The target was a DUF4258 domain-containing protein from the Patescibacteria group.

Target sequence: MAKFIQSANLFEVRSVLGKNIRTTKRYWEFIVKFKHAELENKLPEVLKTIQKAQFVYQDTEHKEIFLYYYKINKHWICAVCRHLSQDGFLVTAYLTAKSKRRGIKVWPKKK

Starting minibinder sequence: DDEDLTPEEYEARARRILERLNALVDDEAATVEDYRAFRRRHRRFFERAMRHLLGNKDVDPDLRQLALFFSGYP

All structures and effects on binding described here were computed, and none was measured.

The first variant, Q65W in helix 3 of the binder, gave a predicted loss. The glutamine had rested against target I5, Y27 and F89, hydrogen bonding to Y27 and the backbone of L90. Tryptophan reached target F4 but gave up F89 and the hydrogen bonds, and helix 1 lost contacts too. The indole was probably too bulky for this site. The starting design remained the current lead.

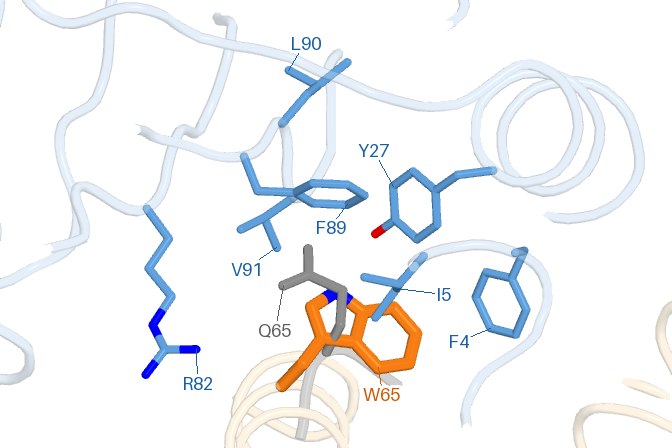
Binder replacement Q65W near target F4, I5, Y27 and F89, with the old side chain in gray, the new one in orange and target residues in blue. The close-ups each come from a single predicted structure, whose polar contacts are dashed; the text follows the consensus of the predictions, so the two can differ.

Y35K, in helix 2, was favored by the calculation. Tyrosine had lain against target F34. Lysine kept that contact and added a hydrogen bond to the backbone of target K33, as its long stem and polar tip allow. The binder also shifted, bringing its L54 against target R82 and L84, so the benefit may not have been purely local. This variant became the current lead.

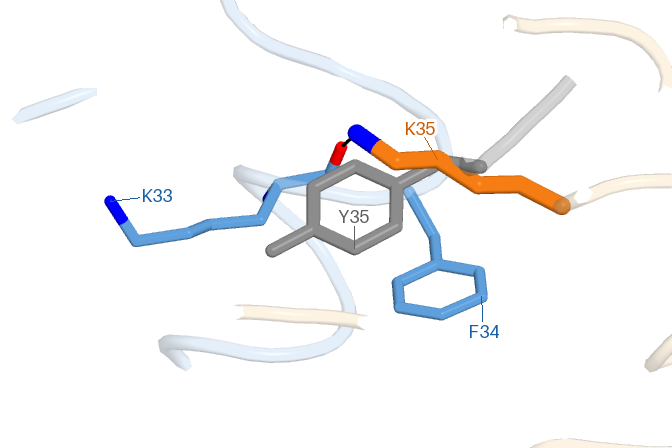
Binder replacement Y35K beside target K33 and F34.

Pairing V25Y in helix 1 with L68Y in helix 3 left predicted binding about the same. Binder Y25 extended valine's contacts with target F30, K33 and F34 to R26 and E29, hydrogen bonding to the latter. Binder Y68 bonded to target E64 and traded F89 for I65. However, the pose moved and binder K35 lost its backbone hydrogen bond, so gains and losses may have cancelled. Neither replacement was kept.

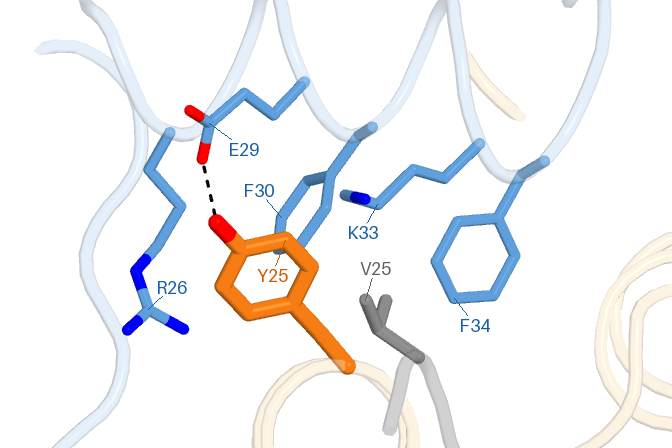
Binder replacement V25Y with target R26, E29, F30, K33 and F34.

A predicted gain came from V25L together with R64K and F69A in helix 3. Leucine reached further than valine along the target helix, adding R26 and E29. Position 64 stayed positive and now lay near target R82 instead of R22. Alanine gave up the ring's contacts with target Y27 and F34, but still touched F30 and made a backbone hydrogen bond to target K35. The binder settled into a new pose, with its L18 and L21 against target F4. No replacement could be credited alone, and all three passed into the current lead.

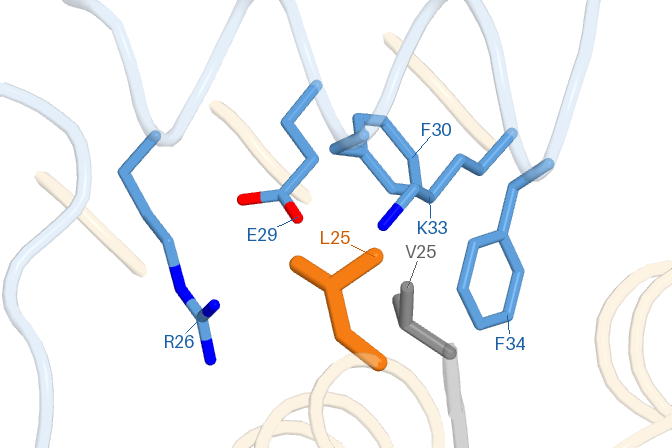
Binder replacement V25L against target R26, E29, F30, K33 and F34.

L25F made no appreciable difference to the prediction. The ring covered much the same target surface as leucine, apart from K33, while binder N22 and R39 lost hydrogen bonds to the target backbone. Extra bulk seemed to be tolerated without adding anything, and leucine stayed.

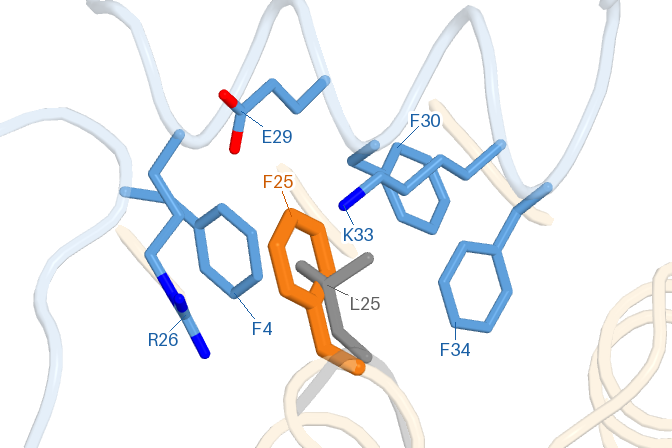
Binder replacement L25F among target F4, R26, E29, F30, K33 and F34.

L21W, in helix 1, was strongly disfavored by the calculation. Leucine had nestled among target F4, F30 and F34, whereas the tryptophan variant could not be placed reliably on the target. With no new contacts to inspect, the likeliest explanation was that this aromatic cluster had too little room for an indole. The variant was dropped.

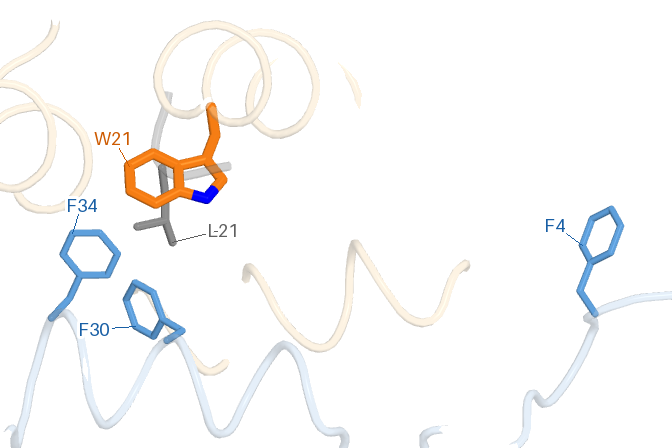
Binder replacement L21W with target F4, F30 and F34.

The combination of L24K in helix 1, M50R in helix 2 and Y73I in the terminal loop produced a predicted loss. Binder K24 still touched target F34, and R50 added a hydrogen bond to its existing partner, target H62. Isoleucine at 73 retained target V80 and the backbone bond to K35, but lost tyrosine's contact with I65 and its hydrogen bond to D59. That made Y73I the most plausible cause, although it was not tried alone. The current lead stood.

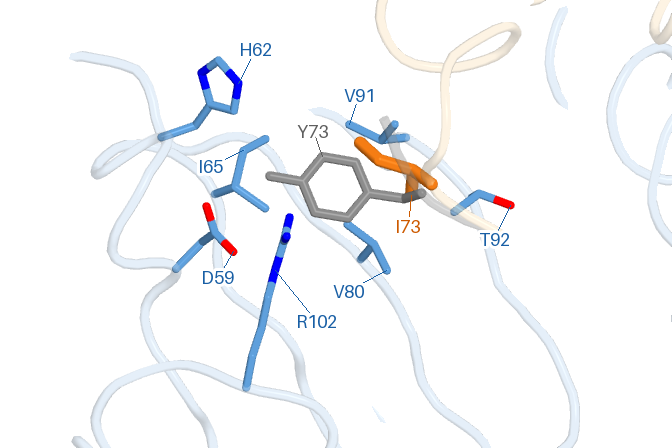
Binder replacement Y73I near target D59, H62, I65 and V80.

With E19Q, in helix 1, the calculated outcome was essentially unchanged. Glutamine leaned on target M1 as glutamate had, suggesting that the charge was unnecessary. A salt bridge between binder D60 and target K3 disappeared at no evident cost. The replacement was not adopted.

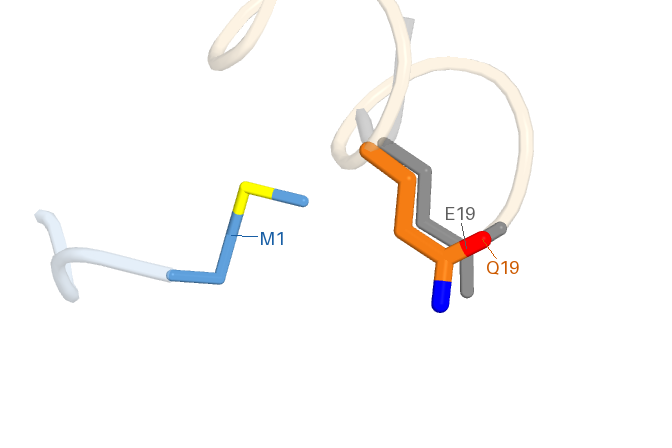
Binder replacement E19Q next to target M1.

N22M with L25N, both in helix 1, brought a large predicted loss. Binder N22 had hydrogen bonded to target R26 and the backbone of A2. Methionine lay against target F4 and F30 instead, without those bonds. Asparagine at 25 lost R26 and E29 and put an amide against the target's phenylalanines, and the salt bridge from binder D26 to target R26 also went. Exchanging the polar and nonpolar positions probably mismatched the surface, and the pair was discarded.

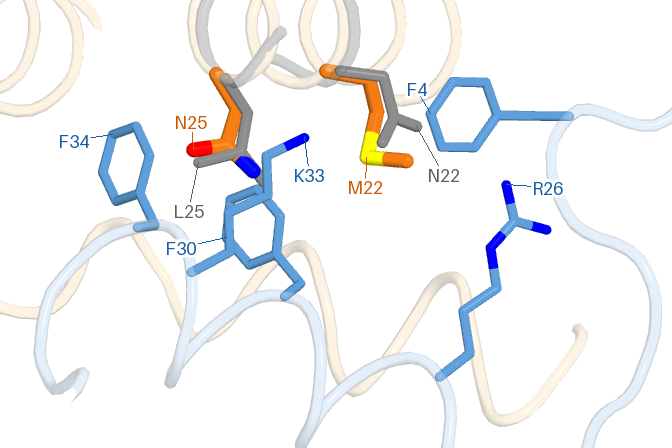
Binder replacements L25N and N22M near target F4, R26, F30, K33 and F34, with the old binder laid onto the new pose.

E19S was neutral in the calculation. The short serine only grazed target M1, so, taken with the glutamine result, this contact appeared to contribute little. The current lead kept its glutamate.

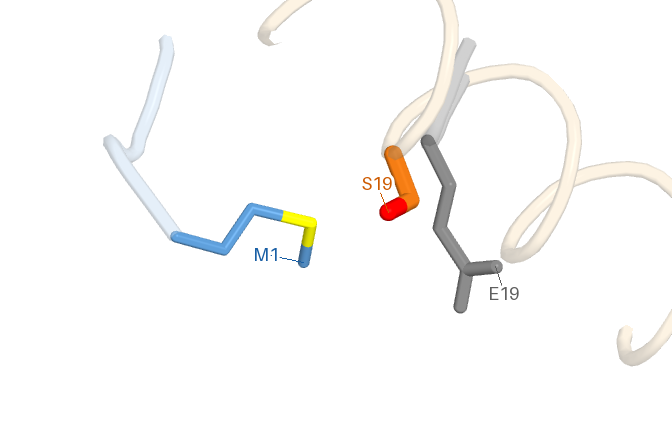
Binder replacement E19S next to target M1.

The variant carrying L25Y, D26E and A69N was heavily disfavored in the prediction. In the current lead, L25 had covered the target helix, D26 had paired with target R26, and A69 had touched target F30. The variant had no dependable pose, so contacts could not explain the result. Tyrosine at 25 had been tolerated in an earlier background, which cast some suspicion on the longer acid or the amide beside F30. None was carried forward.

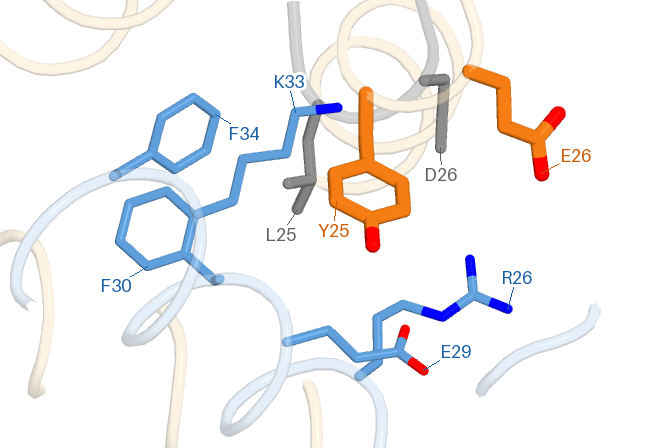
Binder replacements L25Y and D26E with target R26, E29, F30, K33 and F34.

D62T, A69L and F70Y, all in helix 3, together caused a steep predicted loss. Binder D62 had hydrogen bonded to the backbone of target F4 and I5, which threonine merely touched. Leucine at 69 added packing with target Y27 and K35, and the ring at 70 moved from target F30 to F34. Helix 1 also lost contacts with the target's N-terminus. Loosening the hold on that segment may have outweighed the added packing, though the effects were not separable. The set was rejected.

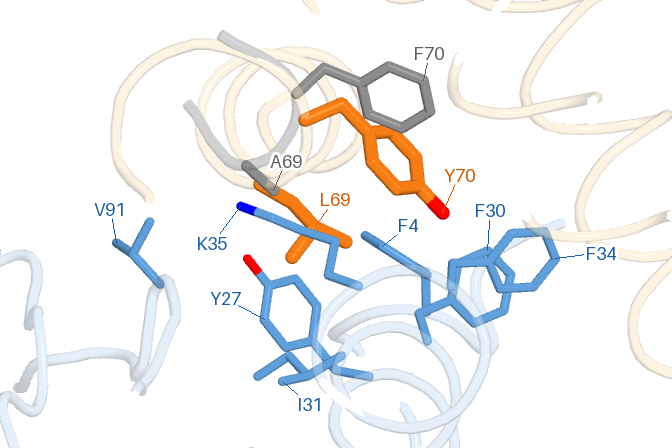
Binder replacements A69L and F70Y near target Y27, F30, F34 and K35.

For L66F, in helix 3, there was neither a clear predicted gain nor a loss. Leucine had only brushed target F4, while phenylalanine met F4, Y27 and F30. The contacts did not explain why this fuller packing brought no benefit. Leucine was retained.

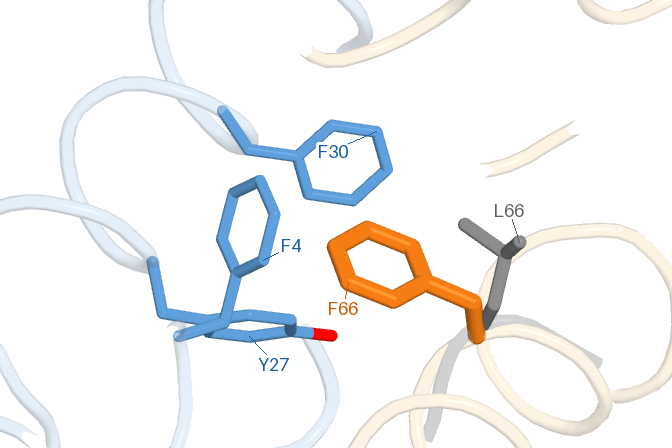
Binder replacement L66F facing target F4, Y27 and F30.

Q65L yielded a predicted gain. Leucine gave up glutamine's hydrogen bonds to target Y27 and the L90 backbone, but kept I5, Y27 and F89 and added V91. Binder Y73 also came against target H62. Considered alongside tryptophan, this suggested a largely nonpolar pocket that suited a medium-sized aliphatic group better than an amide or a large ring. The variant took over as the current lead.

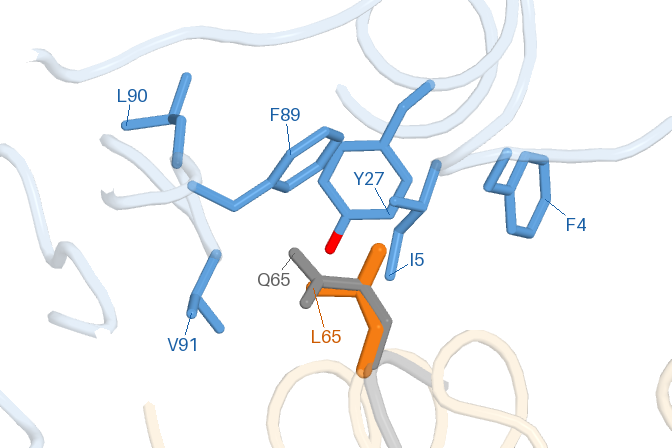
Binder replacement Q65L among target I5, Y27, F89, L90 and V91.

L18Y, in helix 1, scarcely moved the prediction. Tyrosine preserved leucine's contacts with target M1 and F4 and added hydrogen bonds to the backbone of A2 and F4. Such bonds near a chain end may do little more than replace bonds to water. The current lead was unchanged.

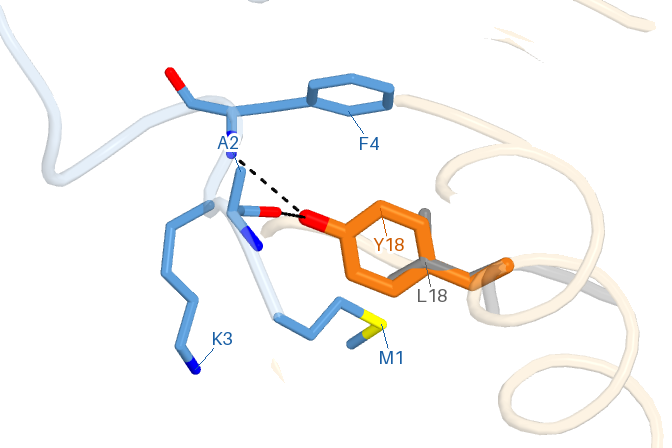
Binder replacement L18Y along target M1, A2, K3 and F4.

The calculation disfavored L25V combined with R39W in helix 2. Valine lost contact with target F30, as did binder A69, although a backbone bond to target K33 appeared. Tryptophan stayed against target K35 but lacked arginine's hydrogen bond to the F34 backbone. Poorer coverage of F30 could have been responsible, as could the bulk at 39. Both were set aside.

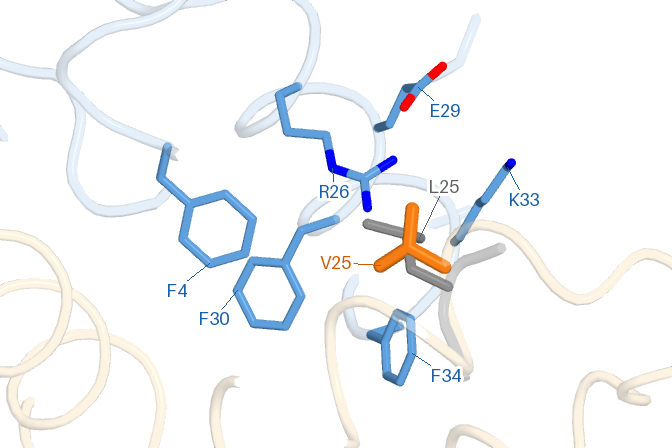
Binder replacement L25V near target F4, R26, E29, F30, K33 and F34.

L21V with R39V resulted in a predicted gain. Valine at 21 still touched target F4, F30 and F34, while binder L25 gained F4 and L66 gained F30, perhaps because the smaller residue let its neighbors close in. Valine at 39 exchanged arginine's backbone hydrogen bond for packing on target F34 and removed a positive charge near target K35. Either could have helped, and the pair entered the current lead.

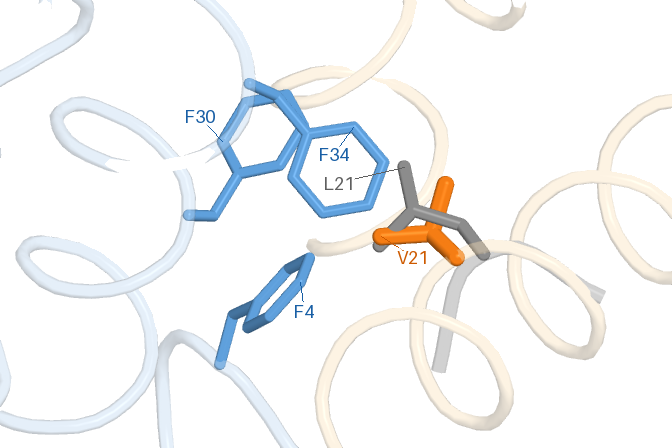
Binder replacement L21V among target F4, F30 and F34.

K35Y with A69D led to a large predicted loss. The restored tyrosine touched target F30 and F34 and removed a like-charge pairing with K33. Aspartate formed a salt bridge with target K35, but also placed its charge against F30. Binder V21 lost target F4 and F34, and V39 lost F34. The cost of shielding a carboxylate from water and the disturbed packing probably exceeded any electrostatic benefit, and tyrosine at 35 had already fared worse than lysine. Neither replacement was taken up.

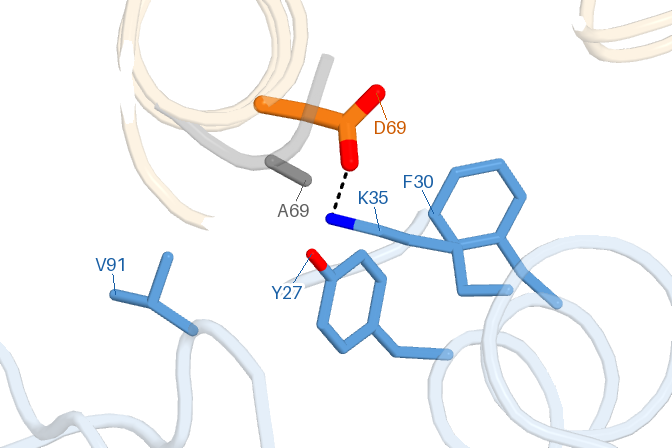
Binder replacement A69D near target Y27, F30, K35 and V91.

The best design overall was the L21V/R39V variant, which also carried V25L, Y35K, R64K, Q65L and F69A. It had a confidently modelled interface and a large predicted gain over the start.

Final sequence: DDEDLTPEEYEARARRILERVNALLDDEAATVEDKRAFVRRHRRFFERAMRHLLGNKDVDPDLKLLALAFSGYP

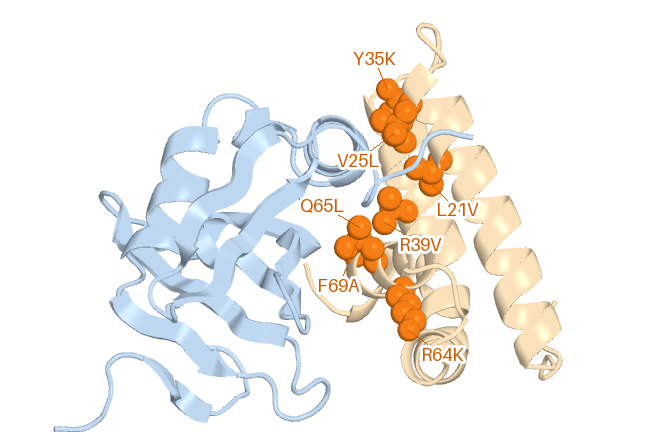
The whole final complex, with the target in pale blue, the binder in pale orange and side chains that differ from the start as orange spheres.

The predictions favored covering target F4, F30 and F34 with modest nonpolar side chains: valine at binder positions 21 and 39, leucine at 25 and alanine at 69, although these arrived in combinations. Single replacements supported leucine at 65, in the pocket of target I5, Y27, F89 and V91, and lysine over tyrosine at 35, despite the nearby target K33. The favored designs also kept binder N22 and D26 by target R26, D62 on the backbone of target F4 and I5, and Y73 by target D59. Variants that replaced these were disfavored, always with other replacements present. Positions 18, 19 and 66 tolerated the changes tried without predicted benefit. The calculations argued against tryptophan at 21 or 65 and, less directly, against polar or larger replacements for A69. Added hydrogen bonds or aromatic contacts did not by themselves ensure a predicted gain.